# Substitutions at a Cupin-Domain Interface: A Nanobody Design Study

The site poses a mixed chemical problem. Strands carrying greasy side chains and open backbone run beside an acidic glutamate, while nearby loops add a proline, a lysine, a histidine and asparagines. A binder must cover the greasy surface without leaving the polar groups unsatisfied. The target is a ChrR-like cupin domain-containing protein from an unclassified Candidatus Bathyarchaeota, and the binder is a nanobody. All structures and outcomes here were computed by a structure prediction model; no assay measured any of them, and whether any design really binds is unknown.

Target sequence: MFKFLNFKDIEWKDAPRGYYLSNVKQHTLWEDKKTGATLALVKFPKGVADKIHTHPEANQITIGLSGEIEMPNGIVPMLPNMAATASKGGKHGATNFTKDSIVLFFWDGPPKPKVEE

Starting nanobody sequence: QVQLVESGGGVVQPGRSLRLSCAASGSISRIFLMGWYRQAPGKQRELVASIGIRSGVTNYADSVKGRFTISRDNSKNTMYLQMNSLKPEDTAVYYCYAVASLTSDLYDVGPEDYWGQGTQVTVSS

Co-folded model of the target and the binder:
């Protein structure tokens, strides 16, 4: 099925709890209920977004759509010509958004984040 | 591989100031984020302030905005938290916090967090 979506018309919902440290909003674009695979837009306010965590049941691919992030090697504007990945069980998080940002997330299974403590 | 040592805690009256310091040592070249958490008795540990190492961008919990200032001296690998206009609800153990990358791979940061031992701040008359 072919659909158009203007991001101005998105109904943003609270992102799942447990590991986010800021007021993160999410919009699910697509979900496969059989596998748990999920495609979502996530809106991050400026600041540290999340605790260090993993997704034990999913690989993660992200594409930055707008905003700015601090990486270990510098400050990176988020443009849709860049992608990041985290393999199943790969630690990620403590992400510092230096501006309000929107990121496209794909998980190839249920995201189900696990905080490492 | 990273060691964090806090100092500057103590007991003060409401309305007074304290300055916390955190010295980082060890394998510090991969640290990209530092900050302060606090934990009051019976409460969960909460983020107070953070600072990006390369960006210098700071962020604060709403409860401390306008009163606390985080800063860093890159030449000394030391982070500070200036706490002004202290209130009884600021009473907590304050922990220095750092995040380092395990690798130099741009797309696989492999972040690890490190914690100091904590320093007690008590605001009471």

Both chains are numbered sequentially, so the nanobody numbers follow no antibody scheme. In the starting model, binder F32 (CDR1) lay against target P72, and binder L33 (CDR1) against target V48, A94 and N96. Binder I53, R54 and S55 (CDR2) made backbone hydrogen bonds to target E70. In CDR3, binder P111 covered target I52, K91 and H92, and binder E112 formed a salt bridge with target K91. This was the first working design.

## 1. G52->T + Y107->I + E112->S

This triple mutant was far inferior to the working design by the score, which left the latter unchanged. Binder G52 (CDR2) had only brushed target E70 and N96, Y107 (CDR3) had no steady partner, and E112 had paired with target K91. The mutant's model was too uncertain for its contacts to be read. Uncharged serine cannot form that salt bridge, a possible contribution, but the three effects cannot be separated.

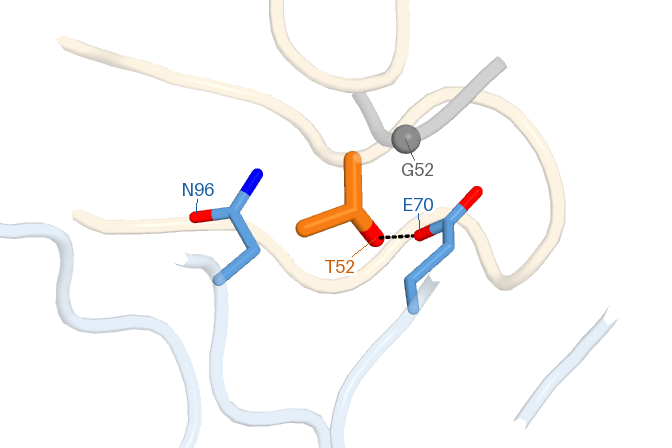
Close-up of G52->T, with the old side chain in gray, the new one in orange and target residues E70 and N96 in blue. Dashes in these pictures mark polar contacts in a single prediction; some don't hold up in repeat predictions, and the text doesn't count them.

## 2. L33->D + T58->I + L106->F

The working design stood, because this mutant was expected to be a much weaker binder. Binder L33 had rested on target V48, A94 and N96; T58 (CDR2) had no steady contact, and L106 (CDR3) only grazed target M71 and N73. No reliable new contacts could be read. Aspartate places a charge where a greasy side chain had been, probably a poor exchange, though the other substitutions may also have mattered.

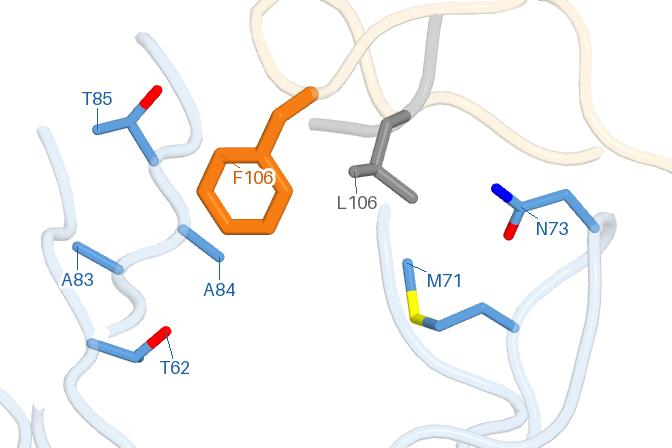
Close-up of L106->F laid onto the earlier design's pose, with target residues T62, M71, N73, A83, A84 and T85.

## 3. L33->Y + R54->Y + N59->T

This mutant came out far behind in the prediction, and none of its substitutions was kept. Binder R54 (CDR2) had bonded through its backbone to target E70 and through its side chain to the backbone of target P72, while also touching N73. L33 had its greasy contacts, and N59 (CDR2) sat at the fringe near target G47 and V48. The new arrangement was not resolved with confidence. Two bulky tyrosines may have been hard to accommodate, but the blame cannot be divided.

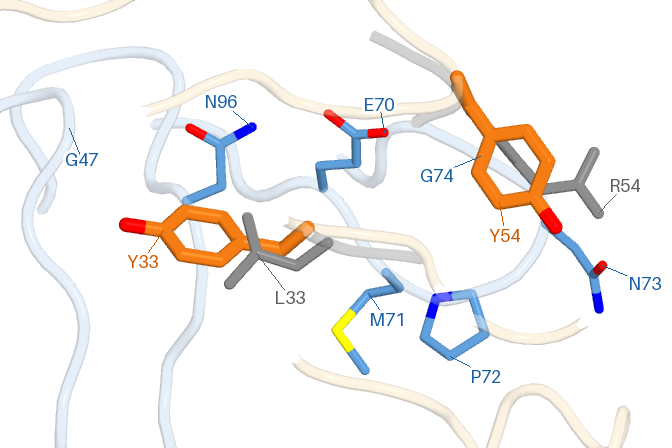
Close-up of R54->Y and L33->Y, with target residues G47, E70, M71, P72, N73, G74 and N96.

## 4. R54->S

Tested alone, this substitution gave a mutant inferior to the working design by the score, so R54 stayed. The arginine side chain had reached the backbone of target P72 and touched N73. Serine is much shorter and probably could not replace that reach, although the mutant's own contacts were too uncertain to confirm it.

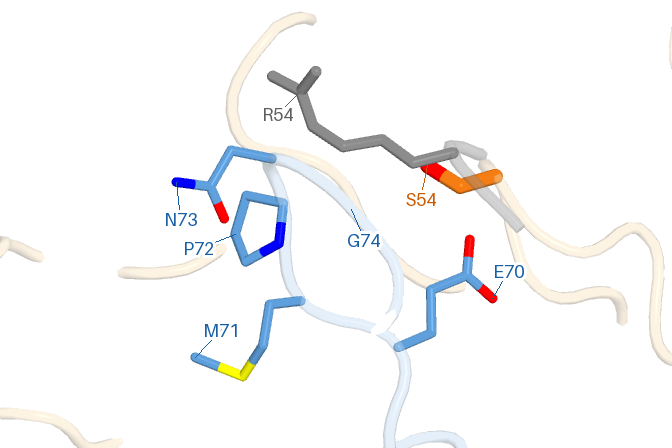
Close-up of R54->S, with target residues E70, M71, P72, N73 and G74.

## 5. V57->I + P111->G + E112->Y

By a wide margin, this mutant was expected to be a weaker binder than the working design, which was retained. Binder V57 (CDR2) had covered target K46 and T98, P111 had lain on I52, K91 and H92, and E112 had held K91. The replacement contacts could not be trusted. Glycine has no side chain with which to replace proline's coverage, a likely loss, but one that cannot be isolated from the other two changes.

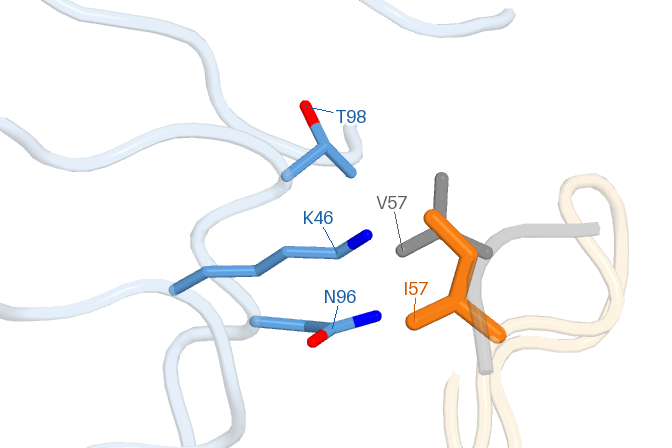
Close-up of V57->I, with target residues K46, N96 and T98.

## 6. L33->F + Y107->V + V109->E

The mutant came out behind in the prediction and was set aside. Binder L33 had touched target V48, A94 and N96, V109 (CDR3) had rested on P72, and Y107 had no steady contact. Again the model gave no dependable view of the new interface. Glutamate brings a charge to a position that had made a greasy contact, which may have hurt; the role of phenylalanine at 33 remained open.

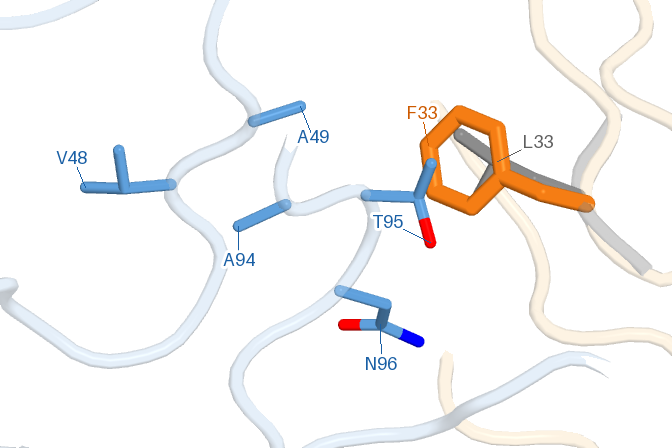
Close-up of L33->F, with target residues V48, A49, A94, T95 and N96.

## 7. R54->H

This single substitution was superior by the score, and H54 was carried forward. The backbone bond to target E70 and the side-chain bond to the backbone of P72 both survived. Contact with target N73 gave way to contact with E70 and G74, and binder F32 additionally reached M71. Histidine is more compact than arginine yet can still hydrogen-bond, which plausibly suited this polar patch.

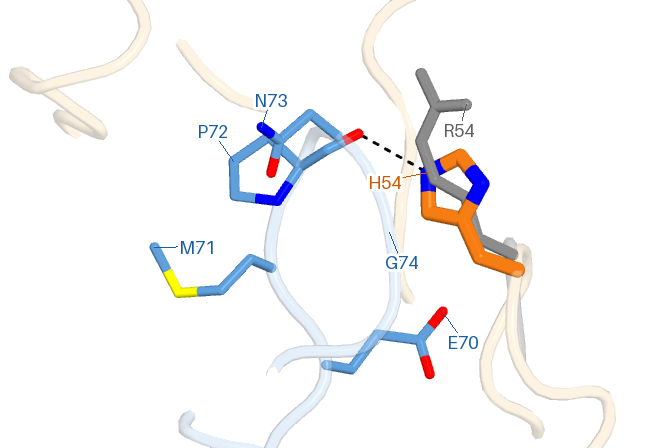
Close-up of R54->H, with target residues E70, M71, P72, N73 and G74.

## 8. H54->K + S55->D + S101->A

Set against the new working design, this mutant was far inferior by the score, so H54 remained. Binder S55 had made a backbone bond and a further hydrogen bond to target E70 while touching I75; H54 had its bonds to E70 and P72, and S101 (CDR3) touched P72. The new contacts were unreadable. Aspartate beside the acidic E70 would be expected to repel it, but the other two changes may have contributed.

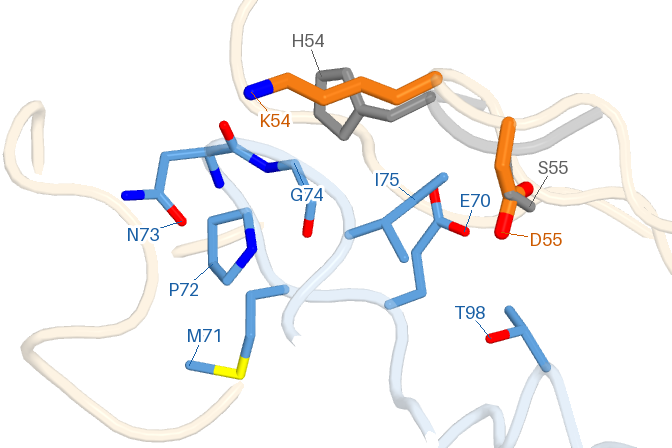
Close-up of H54->K and S55->D laid onto the earlier design's pose, with target residues E70, M71, P72, N73, G74, I75 and T98.

## 9. F32->V + S101->R + P111->A

This mutant came out ahead in the prediction, and all three substitutions joined H54 in the working design. Binder V32 touched target E70, M71 and P72, and R101 added M71 to the old P72 contact. A111 gave up proline's contacts with K91 and H92 but gained a backbone-to-backbone bond with K91. Elsewhere, binder L106 met target V76, and Y107 met M82 and bonded backbone-to-backbone with T85, while V109 lost P72 and E112 lost its salt bridge with K91. The longer R101 side chain may have helped cover M71, but the gain belongs to the set.

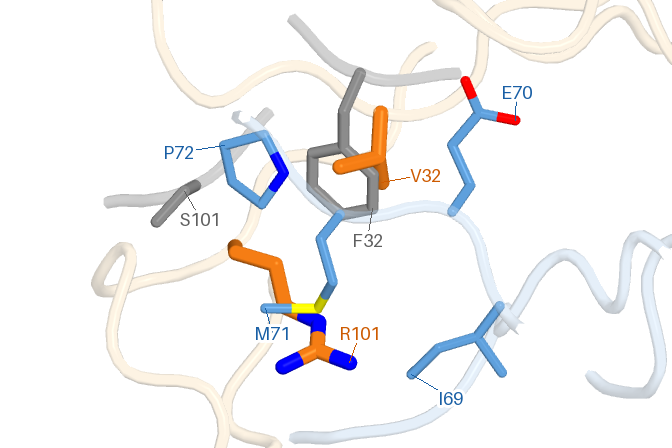
Close-up of F32->V and S101->R, with target residues I69, E70, M71 and P72.

## 10. S55->K

The mutant was expected to be a weaker binder than the working design, and S55 was kept. Lysine gained a salt bridge with target E68 and still touched I75 and T98, but both of serine's hydrogen bonds to E70 disappeared. Binder H54 picked up contacts with E70 and I75 and a side-chain bond to the backbone of M71. The new charge pair apparently did not repay the lost bonds.

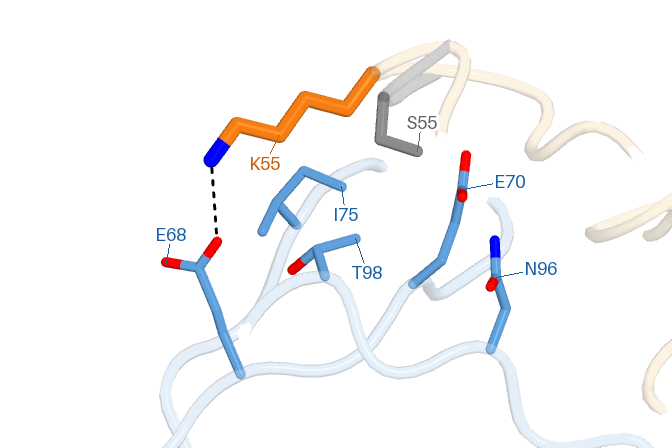
Close-up of S55->K, with target residues E68, E70, I75, N96 and T98.

## 11. L33->F + G52->D + Y107->L

The prediction placed this mutant far behind, and the working design held. Binder L33 had covered target V48 and N96, G52 had skirted E70 and N96, and Y107 had touched M82 while bonding to the backbone of T85. Nothing firm could be read from the new model. An acid at 52, close to E70, may have introduced repulsion, but three changes were made at once.

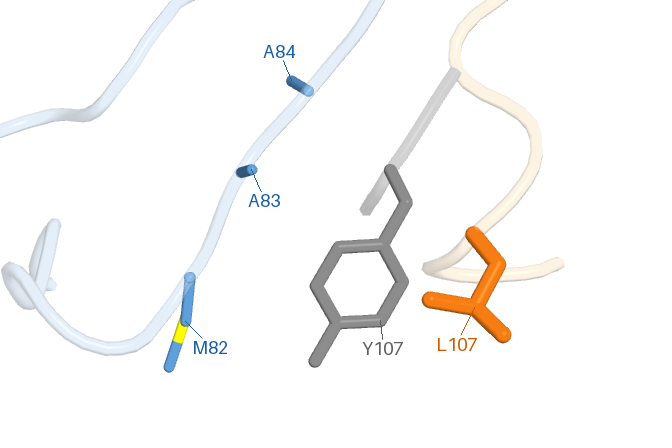
Close-up of Y107->L laid onto the earlier design's pose, with target residues M82, A83 and A84.

## 12. V32->G

Removing this side chain made the mutant inferior by the score, so V32 stayed. Glycine only skimmed target E70 and P72 and no longer met M71. Binder S55 lost T98, N59 lost V48 and V109 lost H92. The salt bridge between binder E112 and target K91 returned, yet did not compensate. Loss of greasy surface is the likely cause.

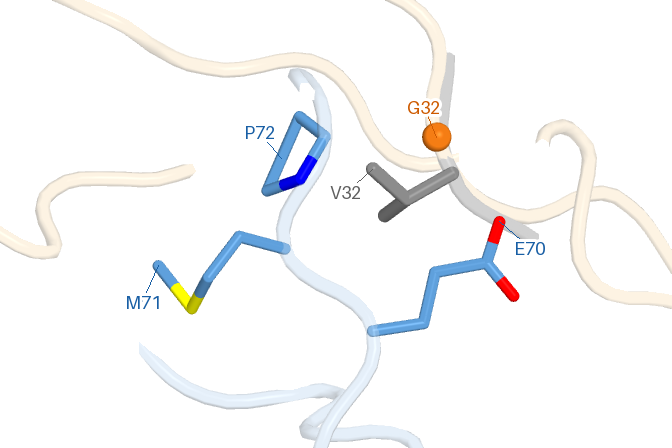
Close-up of V32->G, with target residues E70, M71 and P72.

## 13. G110->P

On its own, this CDR3 substitution yielded a mutant expected to be a far weaker binder, and G110 was retained. Position 110 had little contact before or after, near target K91 and H92. The larger shifts lay elsewhere: binder R101 and L106 left M71, and V109 lost its backbone bond with T85, although R101 gained bonds to the backbones of G93 and A94. Proline is rigid where glycine is flexible, so the loop was probably disturbed.

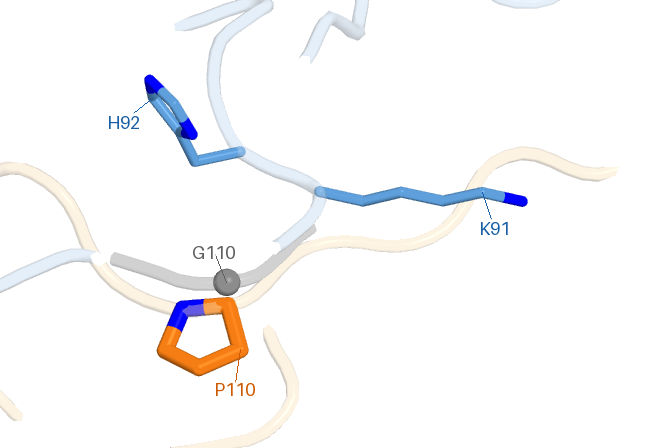
Close-up of G110->P, with target residues K91 and H92.

## 14. S55->R + S104->G + D108->E

This mutant was far inferior to the working design by the score, and nothing was carried over. Binder R55 formed a salt bridge with target E68 but lost serine's bonds to E70, much as K55 had. Positions 104 and 108 (CDR3) kept their marginal contacts near target M71, P72 and N73, and near T85. The exchange at 55 probably contributed, but its share is unknown.

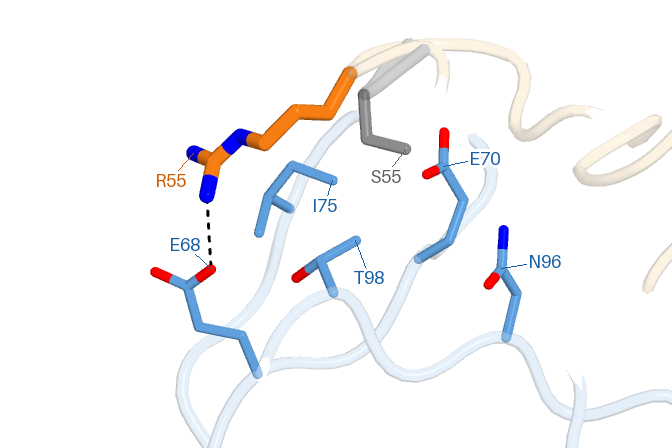
Close-up of S55->R, with target residues E68, E70, I75, N96 and T98.

## 15. V32->I

Adding one carbon to the side chain left the mutant behind the working design in the prediction, and V32 was kept. Isoleucine touched the same target residues as valine: E70, M71 and P72. The contacts therefore do not explain the result.

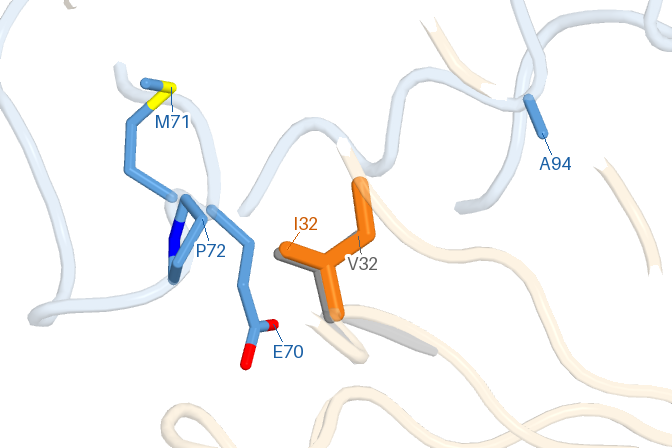
Close-up of V32->I, with target residues E70, M71, P72 and A94.

## 16. V109->Y

This mutant was expected to be a weaker binder, so V109 remained in the working design. The backbone bond with target T85 persisted, but the side chain exchanged contacts with A86 and H92 for one with A84. Tyrosine's bulk was probably a poorer fit than compact valine.

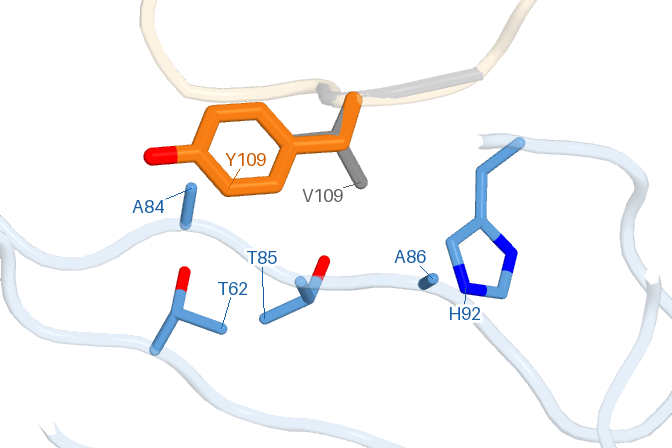
Close-up of V109->Y, with target residues T62, A84, T85, A86 and H92.

## The best design

The overall best was the design reached with F32->V + S101->R + P111->A on top of R54->H. It was far superior to the start by the score, though its modelled interface carried only moderate confidence.

Best nanobody sequence: QVQLVESGGGVVQPGRSLRLSCAASGSISRIVLMGWYRQAPGKQRELVASIGIHSGVTNYADSVKGRFTISRDNSKNTMYLQMNSLKPEDTAVYYCYAVARLTSDLYDVGAEDYWGQGTQVTVSS

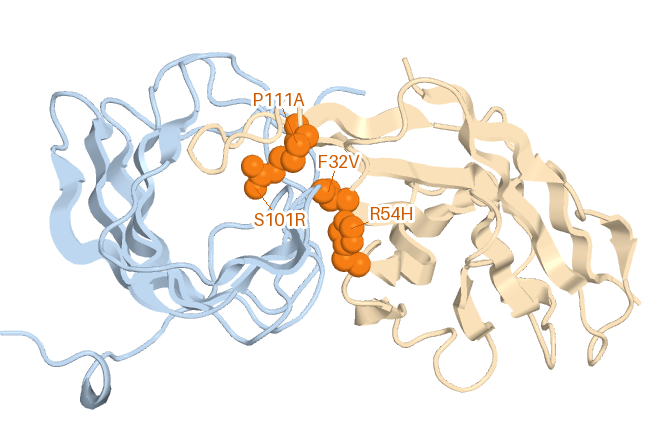
The whole final complex, with the target in pale blue, the binder in pale orange and the side chains that differ from the start as orange spheres.

## What this target wants from a binder

The predictions favor a CDR2 that serves target E70 with hydrogen bonds. Position 54 favored histidine over arginine, and arginine over serine; tyrosine and lysine fell behind only in combinations. Position 55 favored small, polar serine. Lysine there gained E68 but lost E70 and fell behind; arginine and aspartate also failed, though alongside other changes.

Around target M71 and P72, position 32 favored a compact greasy side chain: valine beat both glycine and isoleucine. Its advantage over phenylalanine was never isolated, nor were the merits of R101 and A111, which arrived with it. Leucine at 33, against target V48 and N96, is the cautious choice, since aspartate, tyrosine and phenylalanine all appeared in losing combinations.

In CDR3, the predictions favor valine at 109 and flexible glycine at 110, where proline was costly. Y107 is worth keeping for its contact with target M82 and backbone bond with T85, although its replacements were never tested alone. The salt bridge to target K91 seems dispensable: the best model lacked it. Above all, the predictions advise against trading the E70 hydrogen bonds for a new charge pair, and against adding bulk or rigidity where a compact or flexible residue already fits.